Biochemist: Which surface does this minibinder cover on the SH2 domain of mouse SH2 domain-containing protein 4B?

The target sequence is: WFHGIISRESAEDLLENMTEGAFLVRVSEKIWGYTLSYRLQRGFKHFLVDASGDFYSFLGVDPNRHATLTDLIDFHKEEIITVSGGELLQEPC

The starting binder is: NQISLLKKLFEEVAKEIKGYSKIFKELEEDAIDAAENIQHRQGKPITKKQLISMLKEMLKNTKIRLKHSSPKDRIRLNEVITILKLLIKKLEAQ

Structural biologist: The binder's second helix crosses the target strand from Lys45 to Leu48, also reaching Arg8 and the loops around Ile31, Gly60 and Thr82. Its third helix meets the target near Trp32, Asp50 and Leu59, and its fourth at Lys30 and Ile31. All structures and binding outcomes here are computed predictions, not measurements.

Biochemist: Is the first swap, M54F, better, worse or a tie?

Structural biologist: Worse, by prediction. Binder Met54, in the third helix, only grazes target Leu59, and with phenylalanine the binder cannot be placed reliably. A rigid ring may fit poorly where a flexible chain sits.

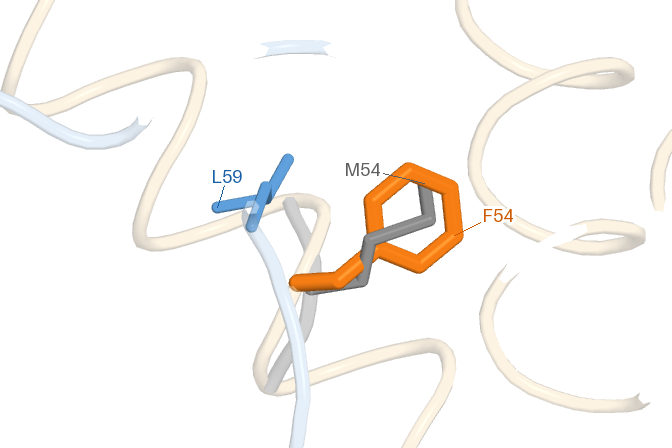
M54F is shown with the old side chain in gray, the new one in orange and target Leu59 in blue. The close-ups each come from a single predicted structure, whose polar contacts are dashed; the description keeps to bonds found in a majority of the models.

Biochemist: Does binding rise after L27I with N37L?

Structural biologist: No, predicted binding falls sharply. In the binder's second helix, Leu27 rests on target Ile31, while Asn37 hydrogen-bonds to the backbone of target His46 and lies against Phe47. The variant has no dependable placement. Leucine cannot make that bond, a plausible cause, though either swap could be responsible.

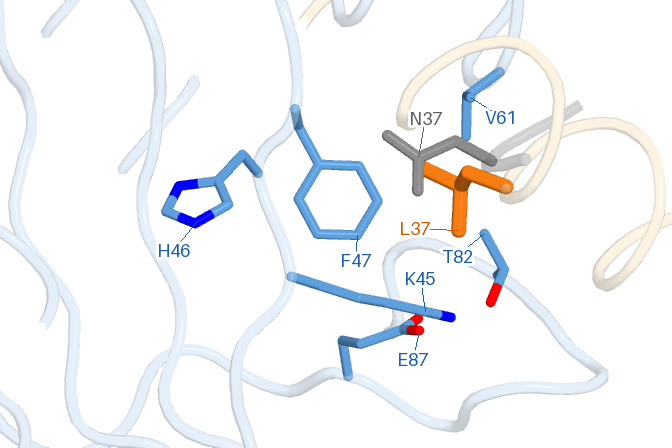
N37L is overlaid on the earlier design's pose, near target His46 and Phe47.

Biochemist: Does K25R with E26Q reduce affinity?

Structural biologist: Yes, predicted affinity drops a long way. Binder Lys25 has no lasting target contact, but neighbouring Glu26 lies against target Lys30 and Ile31. Removing a negative charge near that lysine may hurt, but the swaps come together and the resulting complex is too uncertain to read.

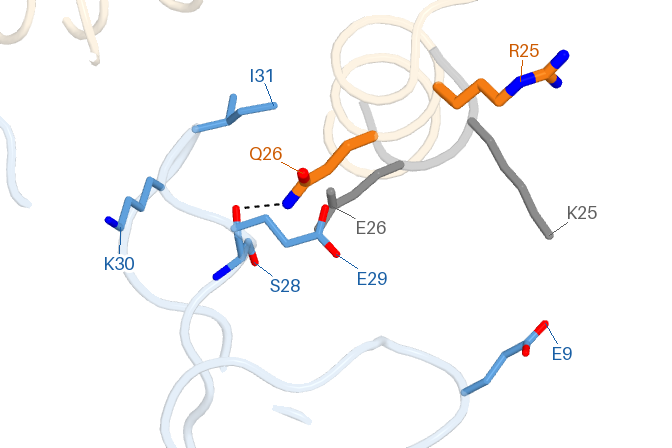
K25R and E26Q appear with target Ser28 through Ile31.

Biochemist: Does I64V loosen the binder's hold?

Structural biologist: No, the modelled hold is about the same. Either side chain in the third helix touches target Ser52, so the extra carbon seems dispensable. The starting design remains the running best.

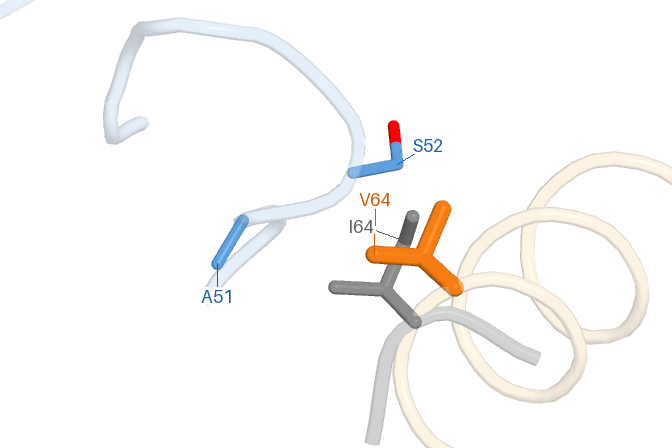
I64V is shown beside target Ala51 and Ser52.

Biochemist: If we swap in D33S, does the binder hold on differently?

Structural biologist: Yes, it is predicted to lose much of its hold. Binder Asp33, in the second helix, forms a salt bridge with target Arg8. Neutral serine cannot replace it, and no clear binding arrangement emerges, suggesting that the charge pair is an anchor.

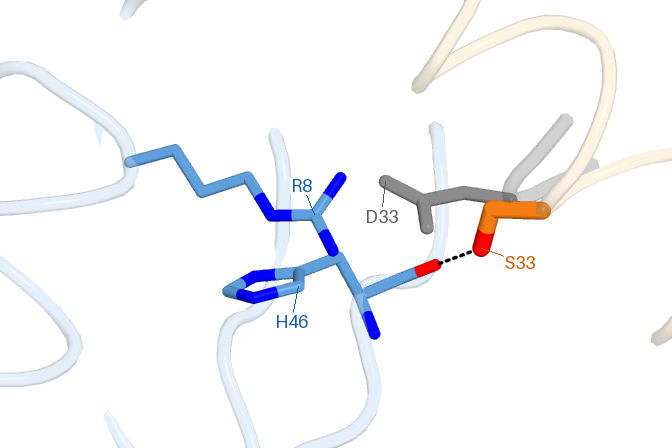
D33S is shown with target Arg8 and His46.

Biochemist: How would you tag H40S: better, worse or tie?

Structural biologist: Far better in the prediction, and it becomes the running best. Binder His40, late in the second helix, hydrogen-bonds to target Lys45 and, through its backbone, Ser84. Serine keeps those bonds and adds others to target Thr82 and the backbones of Ser84 and Gly85. Its small size probably lets the helix settle against this loop, outweighing the contacts binder Asn61 loses with target Ala51 and Ser52.

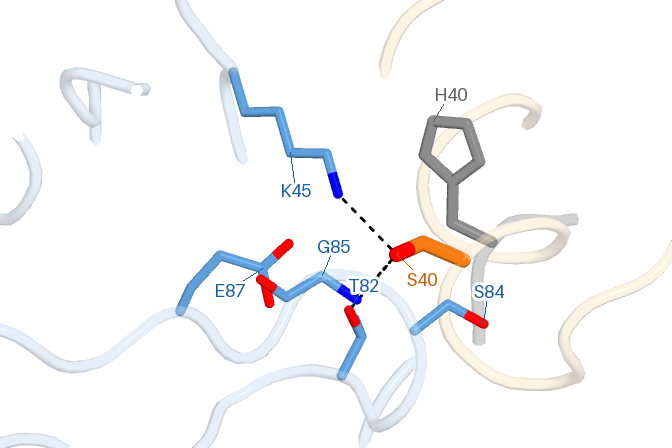
H40S is shown among target Lys45, Thr82, Ser84 and Gly85.

Biochemist: With Ser40 carried forward, does E26D raise binding?

Structural biologist: No, computed binding falls. Binder Glu26 now hydrogen-bonds to target Ser28 and the Lys30 backbone, besides touching Lys30 and Ile31. Aspartate keeps only the Ile31 contact. With the charge unchanged, reach seems to matter.

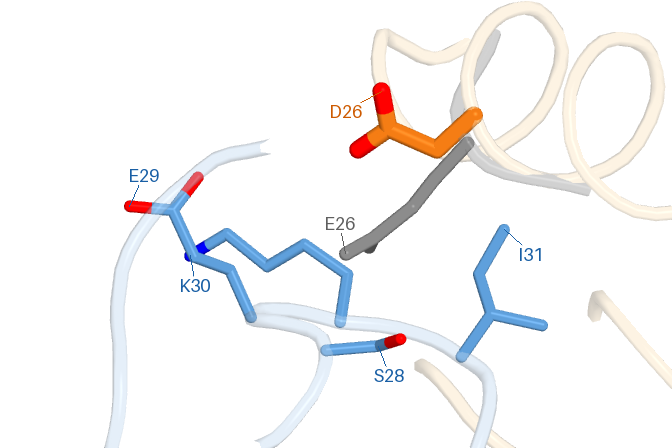
E26D appears beside target Ser28, Lys30 and Ile31.

Biochemist: Do N37Q and R41I together lower affinity?

Structural biologist: Yes, expected affinity decreases greatly, and the binder's position becomes uncertain. Binder Asn37 and Arg41 bond to the target backbone at His46 and Gly60, respectively. Glutamine may be too long for the first bond and isoleucine's side chain cannot make the second, but their effects cannot be separated.

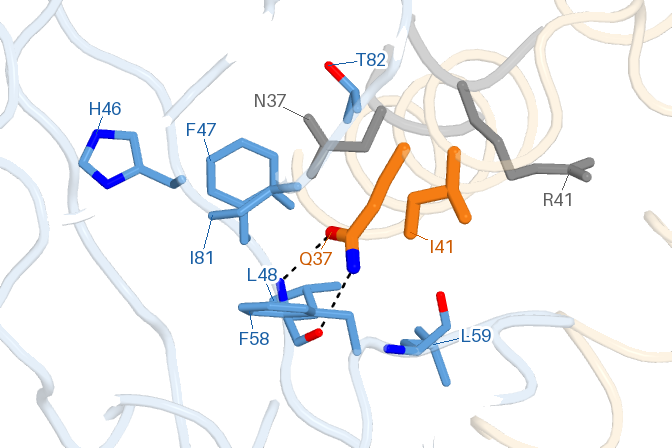
N37Q and R41I are shown with target His46, Phe47, Leu59 and Thr82.

Biochemist: Does I38T with V80M weaken the hold?

Structural biologist: Yes, the predicted hold is much reduced. Binder Ile38 sits against target Gly60, whose backbone the threonine hydrogen-bonds to instead. In the fourth helix, Met80 touches target Ile31 as valine does, but binder Ile23 loses contact with it. Poorer nonpolar packing at either site could outweigh the new bond.

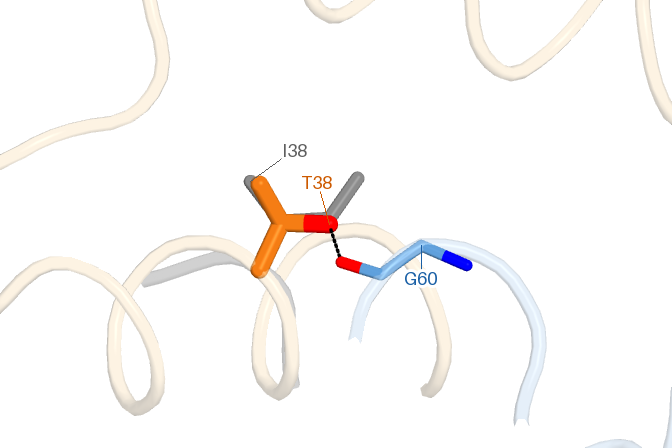
I38T is shown next to target Gly60.

Biochemist: Does swapping in S40Y change the hold?

Structural biologist: Yes, the modelled hold is far weaker. Binder Ser40 has a hydrogen-bond network with target Lys45 and the Thr82 loop, whereas tyrosine gives no trustworthy complex. Both have a hydroxyl, so the large ring is the likely problem.

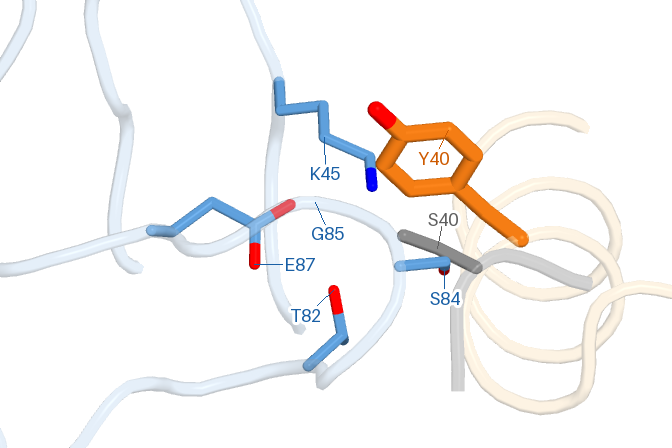
S40Y appears with target Lys45, Thr82 and Ser84.

Biochemist: Is S40L with R76Y better, worse or level?

Structural biologist: Far worse, as computed. Binder Leu40 still meets the target loop but lacks serine's bonds to Lys45, Thr82 and Gly85. In the fourth helix, Tyr76 touches target Lys30 without arginine's bond to its backbone. Other contacts shift, including a new salt bridge from binder Asp30 to target Arg8, but the gains apparently cannot offset the combined losses.

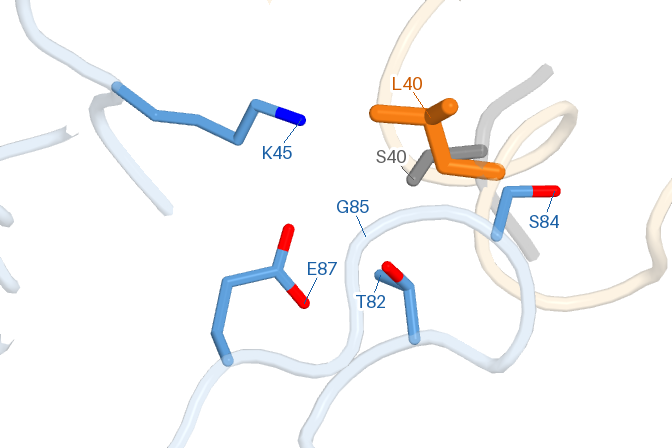
S40L is shown with target Lys45, Thr82, Ser84 and Gly85.

Biochemist: Does binding go up with A34V?

Structural biologist: No, predicted binding stays about flat, so alanine stays. Binder Ala34, in the second helix, scarcely reaches target Leu48 and Leu59, while valine nestles against both. The contacts do not explain why this brings no gain.

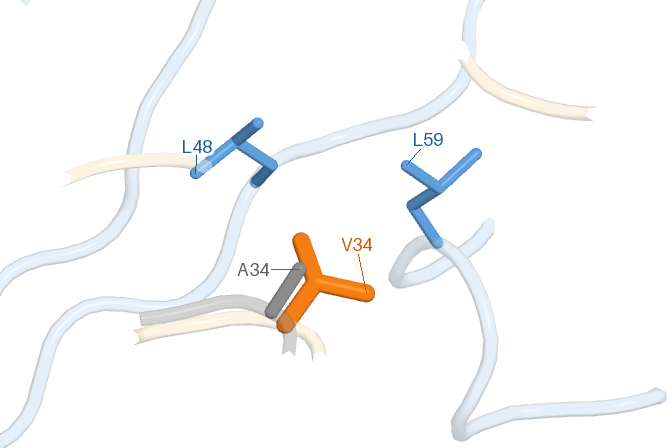
A34V is shown beside target Leu48 and Leu59.

Biochemist: Does E26K cost affinity?

Structural biologist: Yes, computed affinity decreases. Lysine replaces a like-charge pairing with a salt bridge to target Glu29 and still touches Ile31. However, the bonds to target Ser28 and Lys30 disappear, and binder Asp33 loses contact with target His46. As with aspartate, losing glutamate's hydrogen bonds may be what counts.

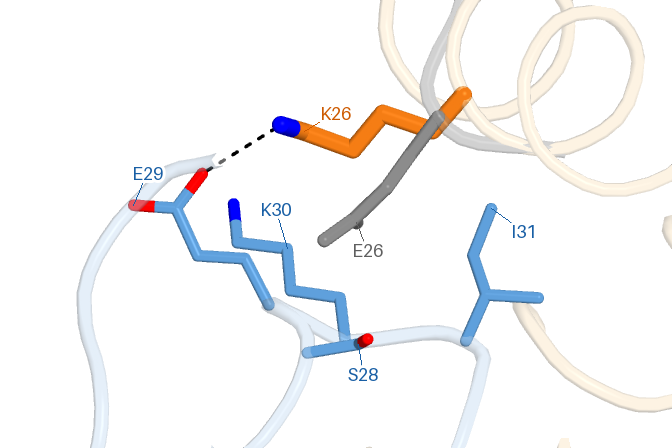
E26K appears with target Ser28, Glu29, Lys30 and Ile31.

Biochemist: Does the step combining S40H and E57K reduce the hold?

Structural biologist: Yes, the expected hold is reduced. In the third helix, binder Glu57 sits near the like charge of target Asp50, and lysine makes that a salt bridge while still touching Leu59. Restoring histidine, though, gives up serine's extra loop bonds. Given H40S alone, the reversal probably drives the loss, and E57K's own effect remains unknown.

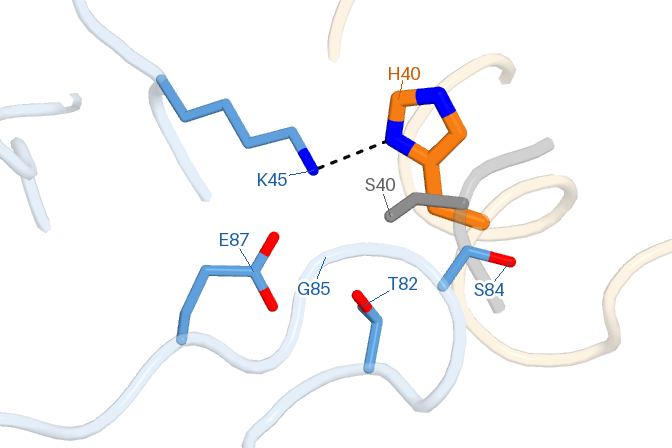
S40H is shown near target Lys45, Thr82 and Gly85.

Biochemist: With N37R and G43L swapped in, does it hold any differently?

Structural biologist: Yes, it is predicted to hold far less well, with no reliable placement. Arginine may be too long to reproduce binder Asn37's bond to target His46. Binder Gly43, in a loop that brushes target Ser84, may allow a turn that leucine resists. Either could explain it.

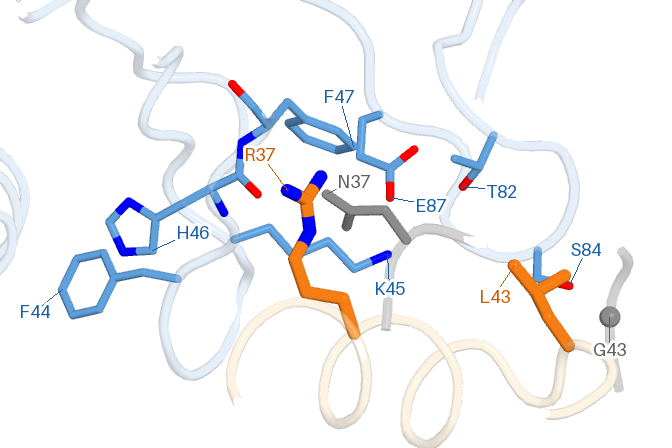
N37R and G43L are overlaid on the earlier design's pose, with target His46, Phe47 and Ser84.

Biochemist: Which tag fits R41D with T62R: better, worse or tie?

Structural biologist: Better, by prediction, and both swaps join the running best. Binder Asp41 gives up arginine's bond to the target backbone at Gly60 for one at Val83, keeps Val61 contact and adds Thr82. In the third helix, Thr62 hardly meets target Trp32, whereas Arg62 lies against it and bonds to the backbones of Ile31 and Trp32. Longer reach there and a closer loop fit at 41 may both help, but neither swap is tested alone.

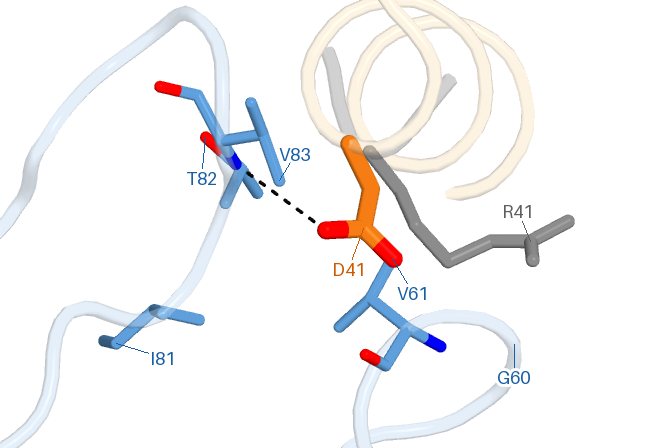
R41D is shown with target Gly60, Val61, Thr82 and Val83.

Biochemist: From there, does binding rise after S40I with R62W?

Structural biologist: No, modelled binding falls steeply. Binder Ile40 touches target Lys45 and keeps a backbone bond to Ser84, but loses the rest of serine's network. Binder Trp62 touches target Ile31 without arginine's hydrogen bonds. Both losses may contribute, despite new contacts from binder Glu26 to target Ser28 and Glu29.

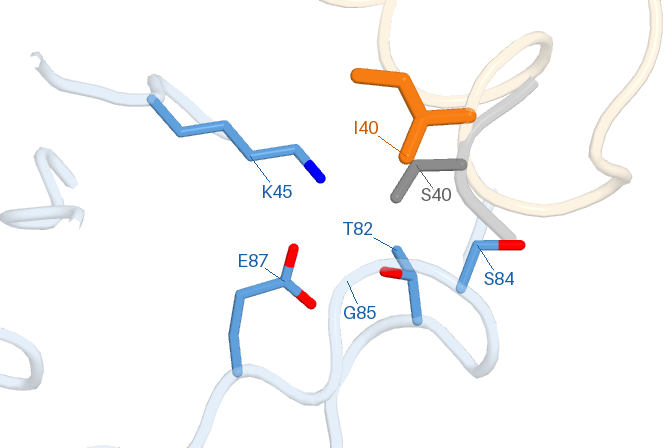
S40I appears beside target Lys45, Thr82 and Ser84.

Biochemist: Which design is best overall?

Structural biologist: The one carrying H40S, R41D and T62R. It is predicted to bind far better than the start, with a confidently modelled interface.

Its sequence is: NQISLLKKLFEEVAKEIKGYSKIFKELEEDAIDAAENIQSDQGKPITKKQLISMLKEMLKNRKIRLKHSSPKDRIRLNEVITILKLLIKKLEAQ

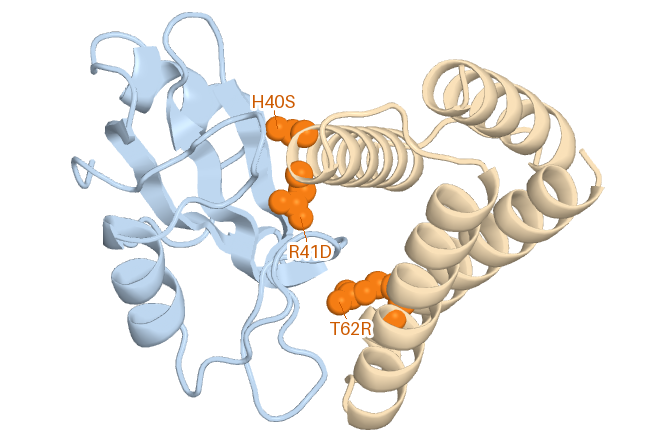
The whole final complex shows the target in pale blue and the binder in pale orange, with H40S, R41D and T62R as orange spheres.

Biochemist: So what does this target want from a binder?

Structural biologist: Most clearly, the predictions favor a small, polar serine at binder position 40, against target Lys45 and the Thr82 loop, an aspartate at 33 for target Arg8, and glutamate at 26 beside the target's Lys30 loop. They favor binder Asp41 and Arg62 as a pair, each bonding to target backbone. On the weaker evidence of combined swaps, they support keeping binder Asn37 and Arg76 for their bonds to target backbone, and nonpolar Ile38 and Val80 against target Gly60 and Ile31.

They argue against bulk at binder position 40, phenylalanine at 54, removing the charge at 33, and shortening or reversing the charge of Glu26. An added salt bridge or nonpolar contact is no guarantee of better predicted binding, especially when existing hydrogen bonds are lost along the way.